# Substitutions in a minibinder against a RelE/StbE family toxin

The target is a bacterial mRNA interferase toxin of the RelE/StbE family, from a type II toxin-antitoxin system.

Target sequence: MYTLSWSNGFRRGFKKATRKDPVLQEKIFSALEKLSREPFDPSLKAHKLHGKLIGLWACQVEYDCRIVFTFDKDPDSGKDLIVLVDIGKHDEVY

Starting binder sequence: NPPKRMTEEQKRSLIKGIRLGLETENGQALETIAEFIVETFLKEDIEKFIEIVKKHAEEDERFYIFLEILDKKIKEHQ

The predicted pose of the binder on its target:
């Protein structure tokens, strides 16, 4: 199980996405629950990013909505982390 | 952006997100949800949503943690 870290970029993207598209709100929370428990669940379609986004991952919330994240470890506790970097439409996060 | 109505679907999904944040002890998530609520919805809808959260707190007292966070954000937003 991964601890989700909500970066400032993700927090801003979450508020923007859910304000713009209220139907997306439930799908985001469902994706976050899955991401915390099983980041490689096939429904998330998690995959590595390349080029200028190397080192980051993306997963799918909906057809045109993705979460950008990375794996990390809390140096103090040794807990496995997923750092949530951004969320939004393809053109807005890439 | 003008304040919006909170739909019944949003009320249910917000409770889901709050519960997840409480269960995982994720203060960043709880604060972000509270900020979203205060920044997005009409005051009368926020007040109604507070009553919904209070009902959930009768079954799971951890919801009082969220009520405290929300109250703080409301005061900051004045």
């Amino acid at each position: 199980m991964y601890t989700l870290s909500w970066s400032n970029g993700f927090r801003r993207g979450f508020k923007k996405a859910t304000r713009k598209d209220p139907v997306l709100q439930e799908k985001i929370f469902s994706a976050l629950e899955k991401l915390s428990r099983e980041p490689f669940d096939p429904s998330l379609k998690a995959h590595k990013l390349h080029g200028k986004l190397i080192g980051l991952w993306a997963c799918q919330v909906e057809y045109d909505c993705r979460i950008v994240f990375t794996f990390d470890k809390d140096p103090d506790s040794g807990k496995d982390l997923i750092v949530l970097v951004d969320i939004g439409k393809h053109d807005e996060v890439y | 952006n003008p304040p919006k109505r909170m739909t019944e679907e949003q009320k249910r999904s917000l409770i889901k997100g709050i519960r997840l944040g409480l269960e995982t002890e994720n203060g960043q998530a709880l604060e972000t949800i509270a900020e979203f609520i205060v920044e997005t919805f009409l005051k009368e809808d926020i007040e109604k949503f507070i009553e919904i959260v209070k009902k959930h707190a009768e079954e799971d007292e951890r919801f009082y943690i969220f009520l405290e966070i929300l109250d703080k954000k409301i005061k900051e937003h004045q």

Every structure and effect described here comes from a computed prediction of the complex, not from measurement.

1. In which direction does M6A shift the binder's affinity for the target? Upward; predicted affinity rises. Neither Met6 nor Ala6, in a binder loop, makes steady contact with the target, and elsewhere binder Phe36 stops packing against target Phe14. These contacts do not explain the gain. M6A is carried forward in the best design so far.

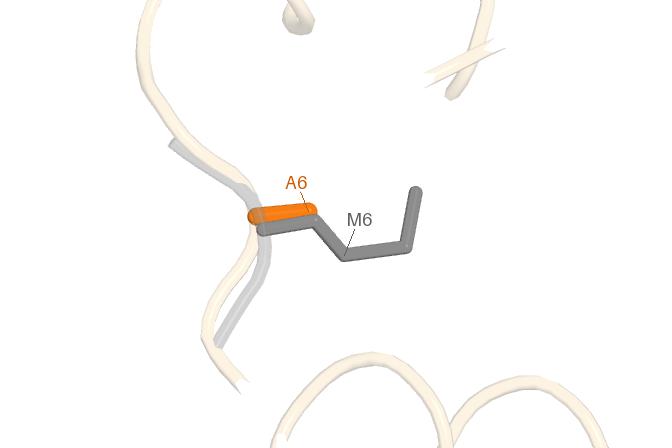
M6A is shown with the old side chain in gray and the new one in orange; target residues, blue in close-ups, are too distant to appear here. In every panel, a dashed line is a polar contact in that particular model; the description keeps to bonds found in a majority of the models.

2. If N26F is made in the best design so far, does binding suffer? Yes, predicted binding suffers greatly. Asn26, in a binder loop, hydrogen-bonds to the backbone of target Leu4, whereas Phe26 finds no lasting partner. A phenyl ring cannot replace the amide's hydrogen bond, which probably accounts for the loss.

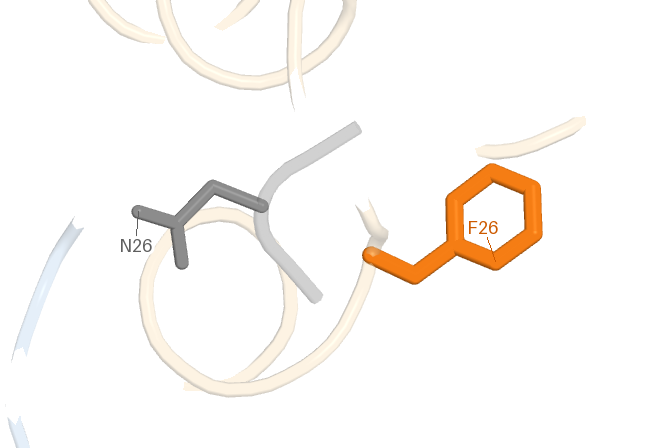
N26F is shown with the old binder laid onto the new pose and no target residue near enough to draw.

3. Does introducing S13L make binding go down? Yes, it is predicted to drop steeply. Ser13, in the binder's first helix, rests against target Gln25 and Glu26, hydrogen-bonding to the former and to the backbone of the latter. Leu13 keeps only the packing against Glu26. The site appears to suit a small side chain with a hydroxyl.

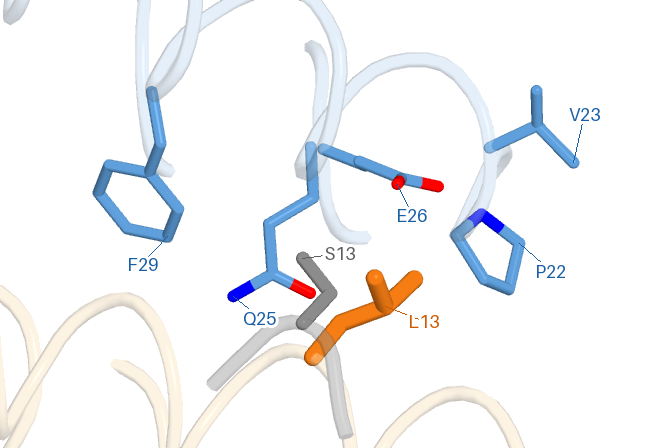
S13L is shown with target Pro22, Val23, Gln25, Glu26 and Phe29.

4. Is N26R likely to compromise the binder's hold? Yes, the modelled hold weakens. Arginine can donate hydrogen bonds, yet it too loses the bond to the backbone of target Leu4. Binder Gln28 also loses its bond to the backbone of target Trp6, and a new salt bridge from binder Lys16 to target Glu33 does not compensate. Asparagine's short reach and geometry seem to matter along with its polarity.

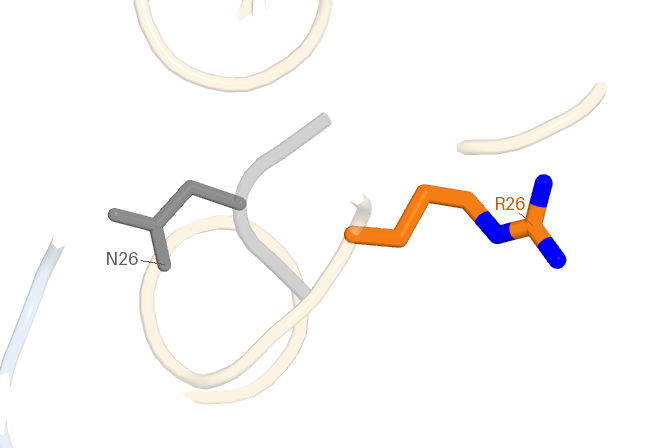
N26R is shown with the old binder superposed on the new pose and no target residue within drawing range.

5. How is E35N expected to bind relative to the best design so far? It is likely to be severely impaired. Glu35, in the binder's second helix, forms salt bridges with target Arg11 and Lys15. With the shorter, neutral asparagine, the binder cannot be placed reliably on the target, suggesting that this charge pairing anchors the helix.

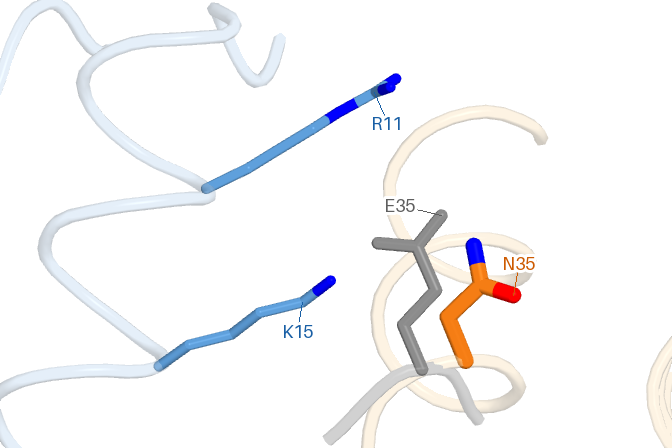
E35N is shown with target Arg11 and Lys15.

6. Which way does S13K move affinity? Sharply downward, by prediction. Binder Ser13 hydrogen-bonds to target Gln25 and the Glu26 backbone, while the lysine variant has no dependable binding arrangement. Although a positive charge might seem to complement Glu26, lysine, like leucine, is probably too large for this close approach.

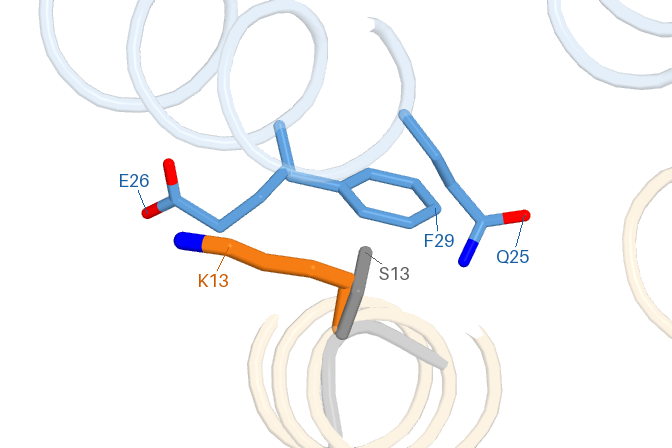
The S13K variant is laid onto the earlier design's pose, beside target Gln25, Glu26 and Phe29.

7. If L14T is made, does binding suffer? Yes, computed binding is far weaker. Leu14, in the binder's first helix, lies against target Gln25, and Thr14 hydrogen-bonds to it instead. Among other shifts, the backbone of binder Gln10 loses its bond to Gln25, and binder Lys4 approaches the like-charged target Lys20. The new hydrogen bond apparently cannot repay the loss of leucine's nonpolar bulk.

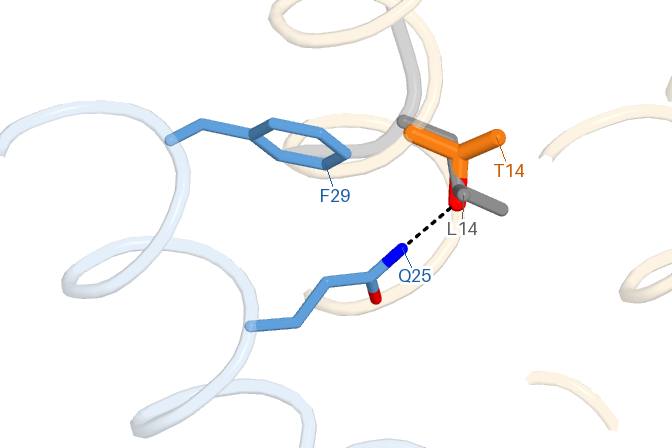
L14T is shown with target Gln25 and Phe29.

8. Does binding go down when F36L is introduced? Yes, it is expected to drop. Phe36, in the binder's second helix, lies across target Lys15, Thr18 and Arg19. Leu36 no longer reaches Thr18, and binder Lys4 and Glu39 lose hydrogen bonds with Arg19. The broad ring probably covers the carbon-rich parts of these target side chains better than leucine can.

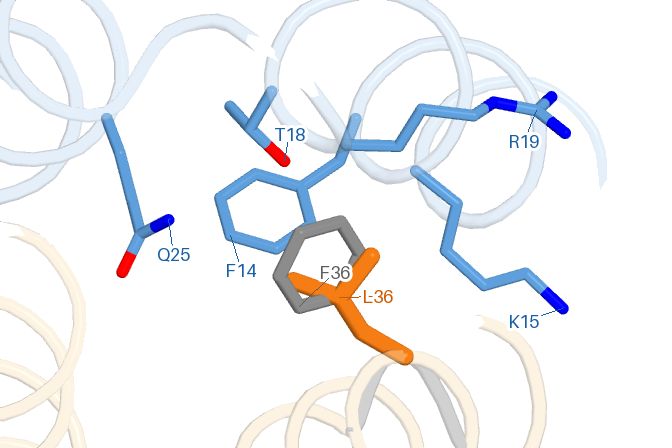
F36L is shown with target Phe14, Lys15, Thr18, Arg19 and Gln25.

9. Is E39Q likely to loosen the binder's hold? Yes, the predicted hold loosens. Glu39, in the binder's second helix, makes a salt bridge with target Lys15, and its backbone hydrogen-bonds to target Arg19. Gln39 retains only the backbone bond. Since the two side chains are similar in size, the missing charge is the likely cause.

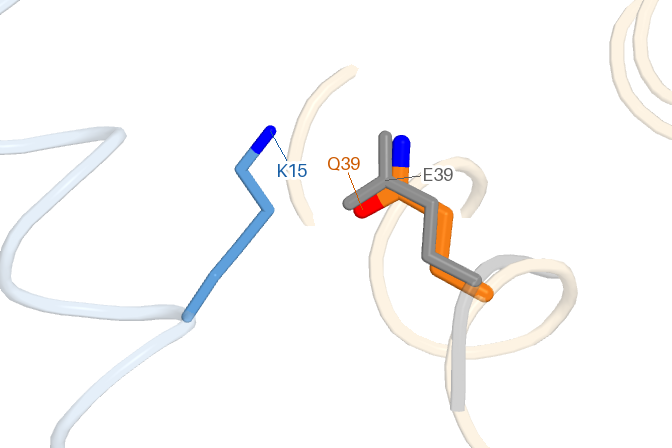
E39Q is shown with target Lys15.

10. How does P3K compare with the best design so far? Predicted binding is comparable. Proline and lysine at this binder loop position both merely graze target Arg19, so there seems to be little to gain or lose. The substitution is not kept.

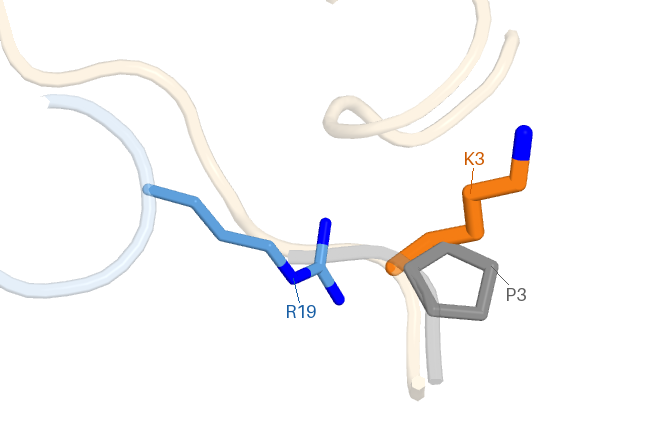
P3K is shown with target Arg19.

11. In which direction does L20K shift affinity? Downward; predicted affinity falls a long way. Leu20, in the binder's first helix, sits against target Glu33. Lysine could in principle pair with that glutamate, but the variant yields no trustworthy placement on the target. The position may need nonpolar packing more than an opposite charge.

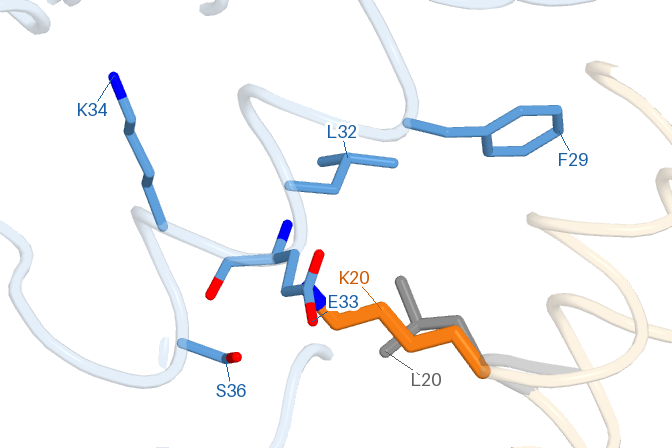
The L20K variant is laid onto the earlier design's pose, beside target Phe29, Leu32, Glu33, Lys34 and Ser36.

12. If G17V is made, does binding suffer? Yes, modelled binding suffers badly. Gly17, in the binder's first helix, only brushes target Phe29, and Val17 packs against it. However, binder Lys4 loses its bond to the backbone of target Arg19, binder Gln10 loses its backbone bond to target Gln25, and binder Glu9 nears the like-charged target Glu26. The branched side chain may nudge the helix out of a close fit that glycine allows.

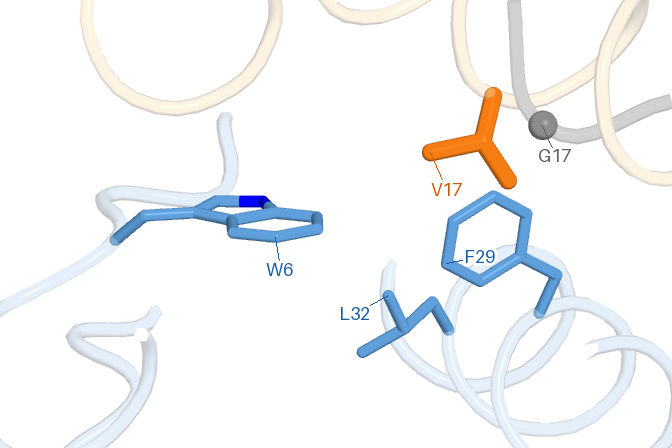
G17V is shown with target Trp6, Phe29 and Leu32.

13. Does introducing I33R lower binding? Yes, the predicted drop is large. Ile33, in the binder's second helix, packs against target Phe29, and with arginine there the binder's position becomes uncertain. A long, charged side chain is probably hard to accommodate at this hydrophobic contact.

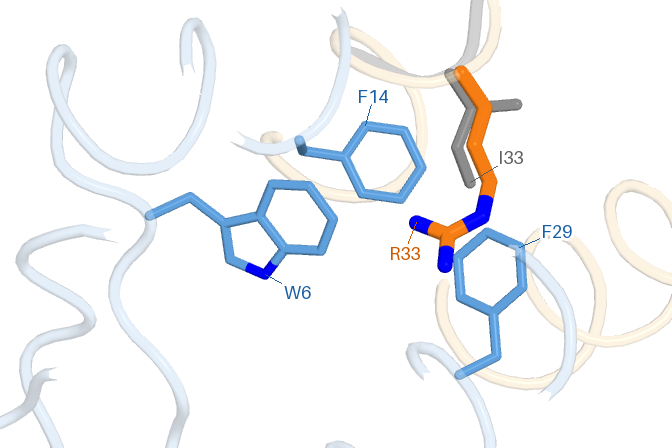
The I33R variant is laid onto the earlier design's pose, beside target Trp6, Phe14 and Phe29.

14. Is E35K likely to compromise the hold on the target? Yes, the computed hold is much weaker. Lysine puts a positive charge where binder Glu35 pairs with target Arg11 and Lys15, and no convincing complex emerges. Repulsion may contribute, but neutral asparagine also fares very poorly, so losing the carboxylate may be enough.

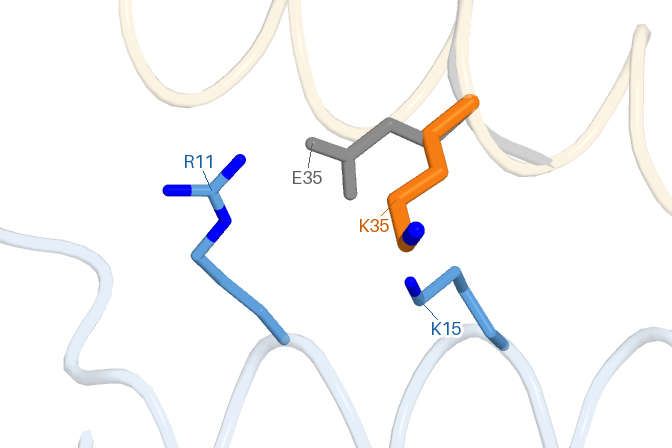
The E35K variant is laid onto the earlier design's pose, beside target Arg11 and Lys15.

15. What is expected of I33T relative to the best design so far? Binding is predicted to be greatly impaired. Binder Thr33 still touches target Phe29, but hydrogen bonds from binder Asn1, Lys4 and Gln10 to the target rearrange. Together with I33R, this suggests that contact alone is insufficient and that the position needs a substantial nonpolar side chain.

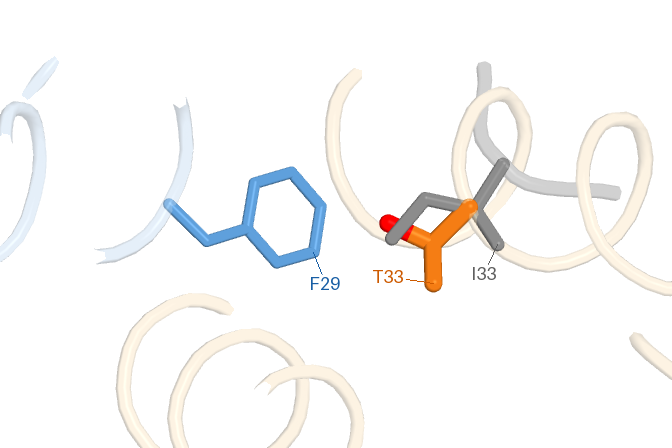
I33T is shown with target Phe29.

16. Which way does A29M move affinity? Upward; affinity is predicted to rise. Ala29, in the binder's second helix, contacts target Trp6, and Met29 keeps that contact while also reaching target Phe29. Elsewhere, binder Glu9 and Lys16 gain packing against target Pro22 and Glu26, respectively. The flexible, nonpolar methionine probably fills space beside the aromatic rings that alanine leaves open. A29M is carried forward.

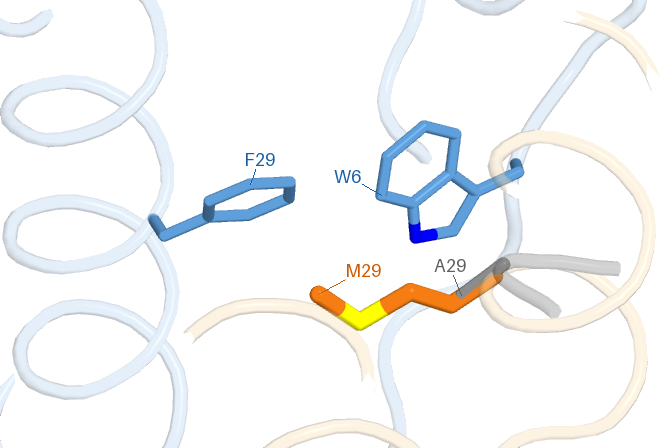
A29M is shown with target Trp6 and Phe29.

The best design overall combines M6A and A29M. Its interface is modelled with confidence, and it is predicted to bind far better than the starting design.

Final binder sequence: NPPKRATEEQKRSLIKGIRLGLETENGQMLETIAEFIVETFLKEDIEKFIEIVKKHAEEDERFYIFLEILDKKIKEHQ

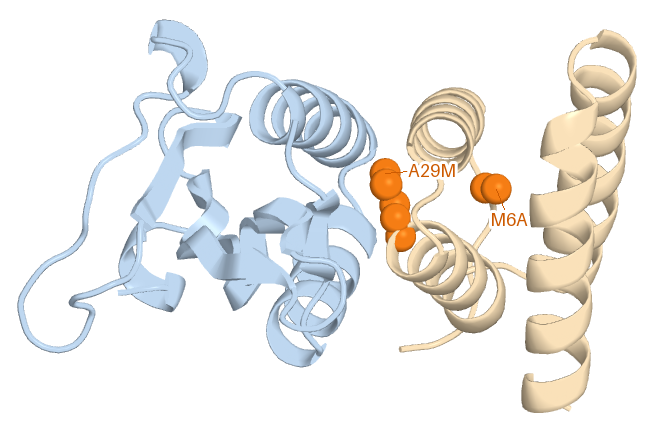
The whole final complex is shown with the target in pale blue, the binder in pale orange and the side chains that differ from the start as orange spheres.

Against this target, the predictions favor nonpolar side chains over target Trp6 and Phe29, supplied by binder Met29 and Ile33. They also favor acidic side chains facing the target's basic helix: binder Glu35 pairs with target Arg11 and Lys15, and binder Glu39 with Lys15. Beside them, an aromatic ring at binder position 36 does better than leucine. Binder Gln28 and Thr32 also contact target Trp6, though no variant tests them.

The favored polar contacts use short side chains, with binder Ser13 bonding to target Gln25 and the Glu26 backbone, and binder Asn26 to the backbone of target Leu4. Along the binder's first helix, the predictions prefer leucine at positions 14 and 20 and glycine at 17 to the replacements tried. Alanine is favored over methionine at binder position 6, for no evident reason at the interface.

The predictions argue against adding bulk at binder positions 13, 17 or 26, putting polar or charged side chains at 14, 20 or 33, and removing the negative charge at 35 or 39. A nearby target glutamate is not reason enough to introduce lysine, and a new contact need not improve predicted binding when the surrounding fit is disturbed.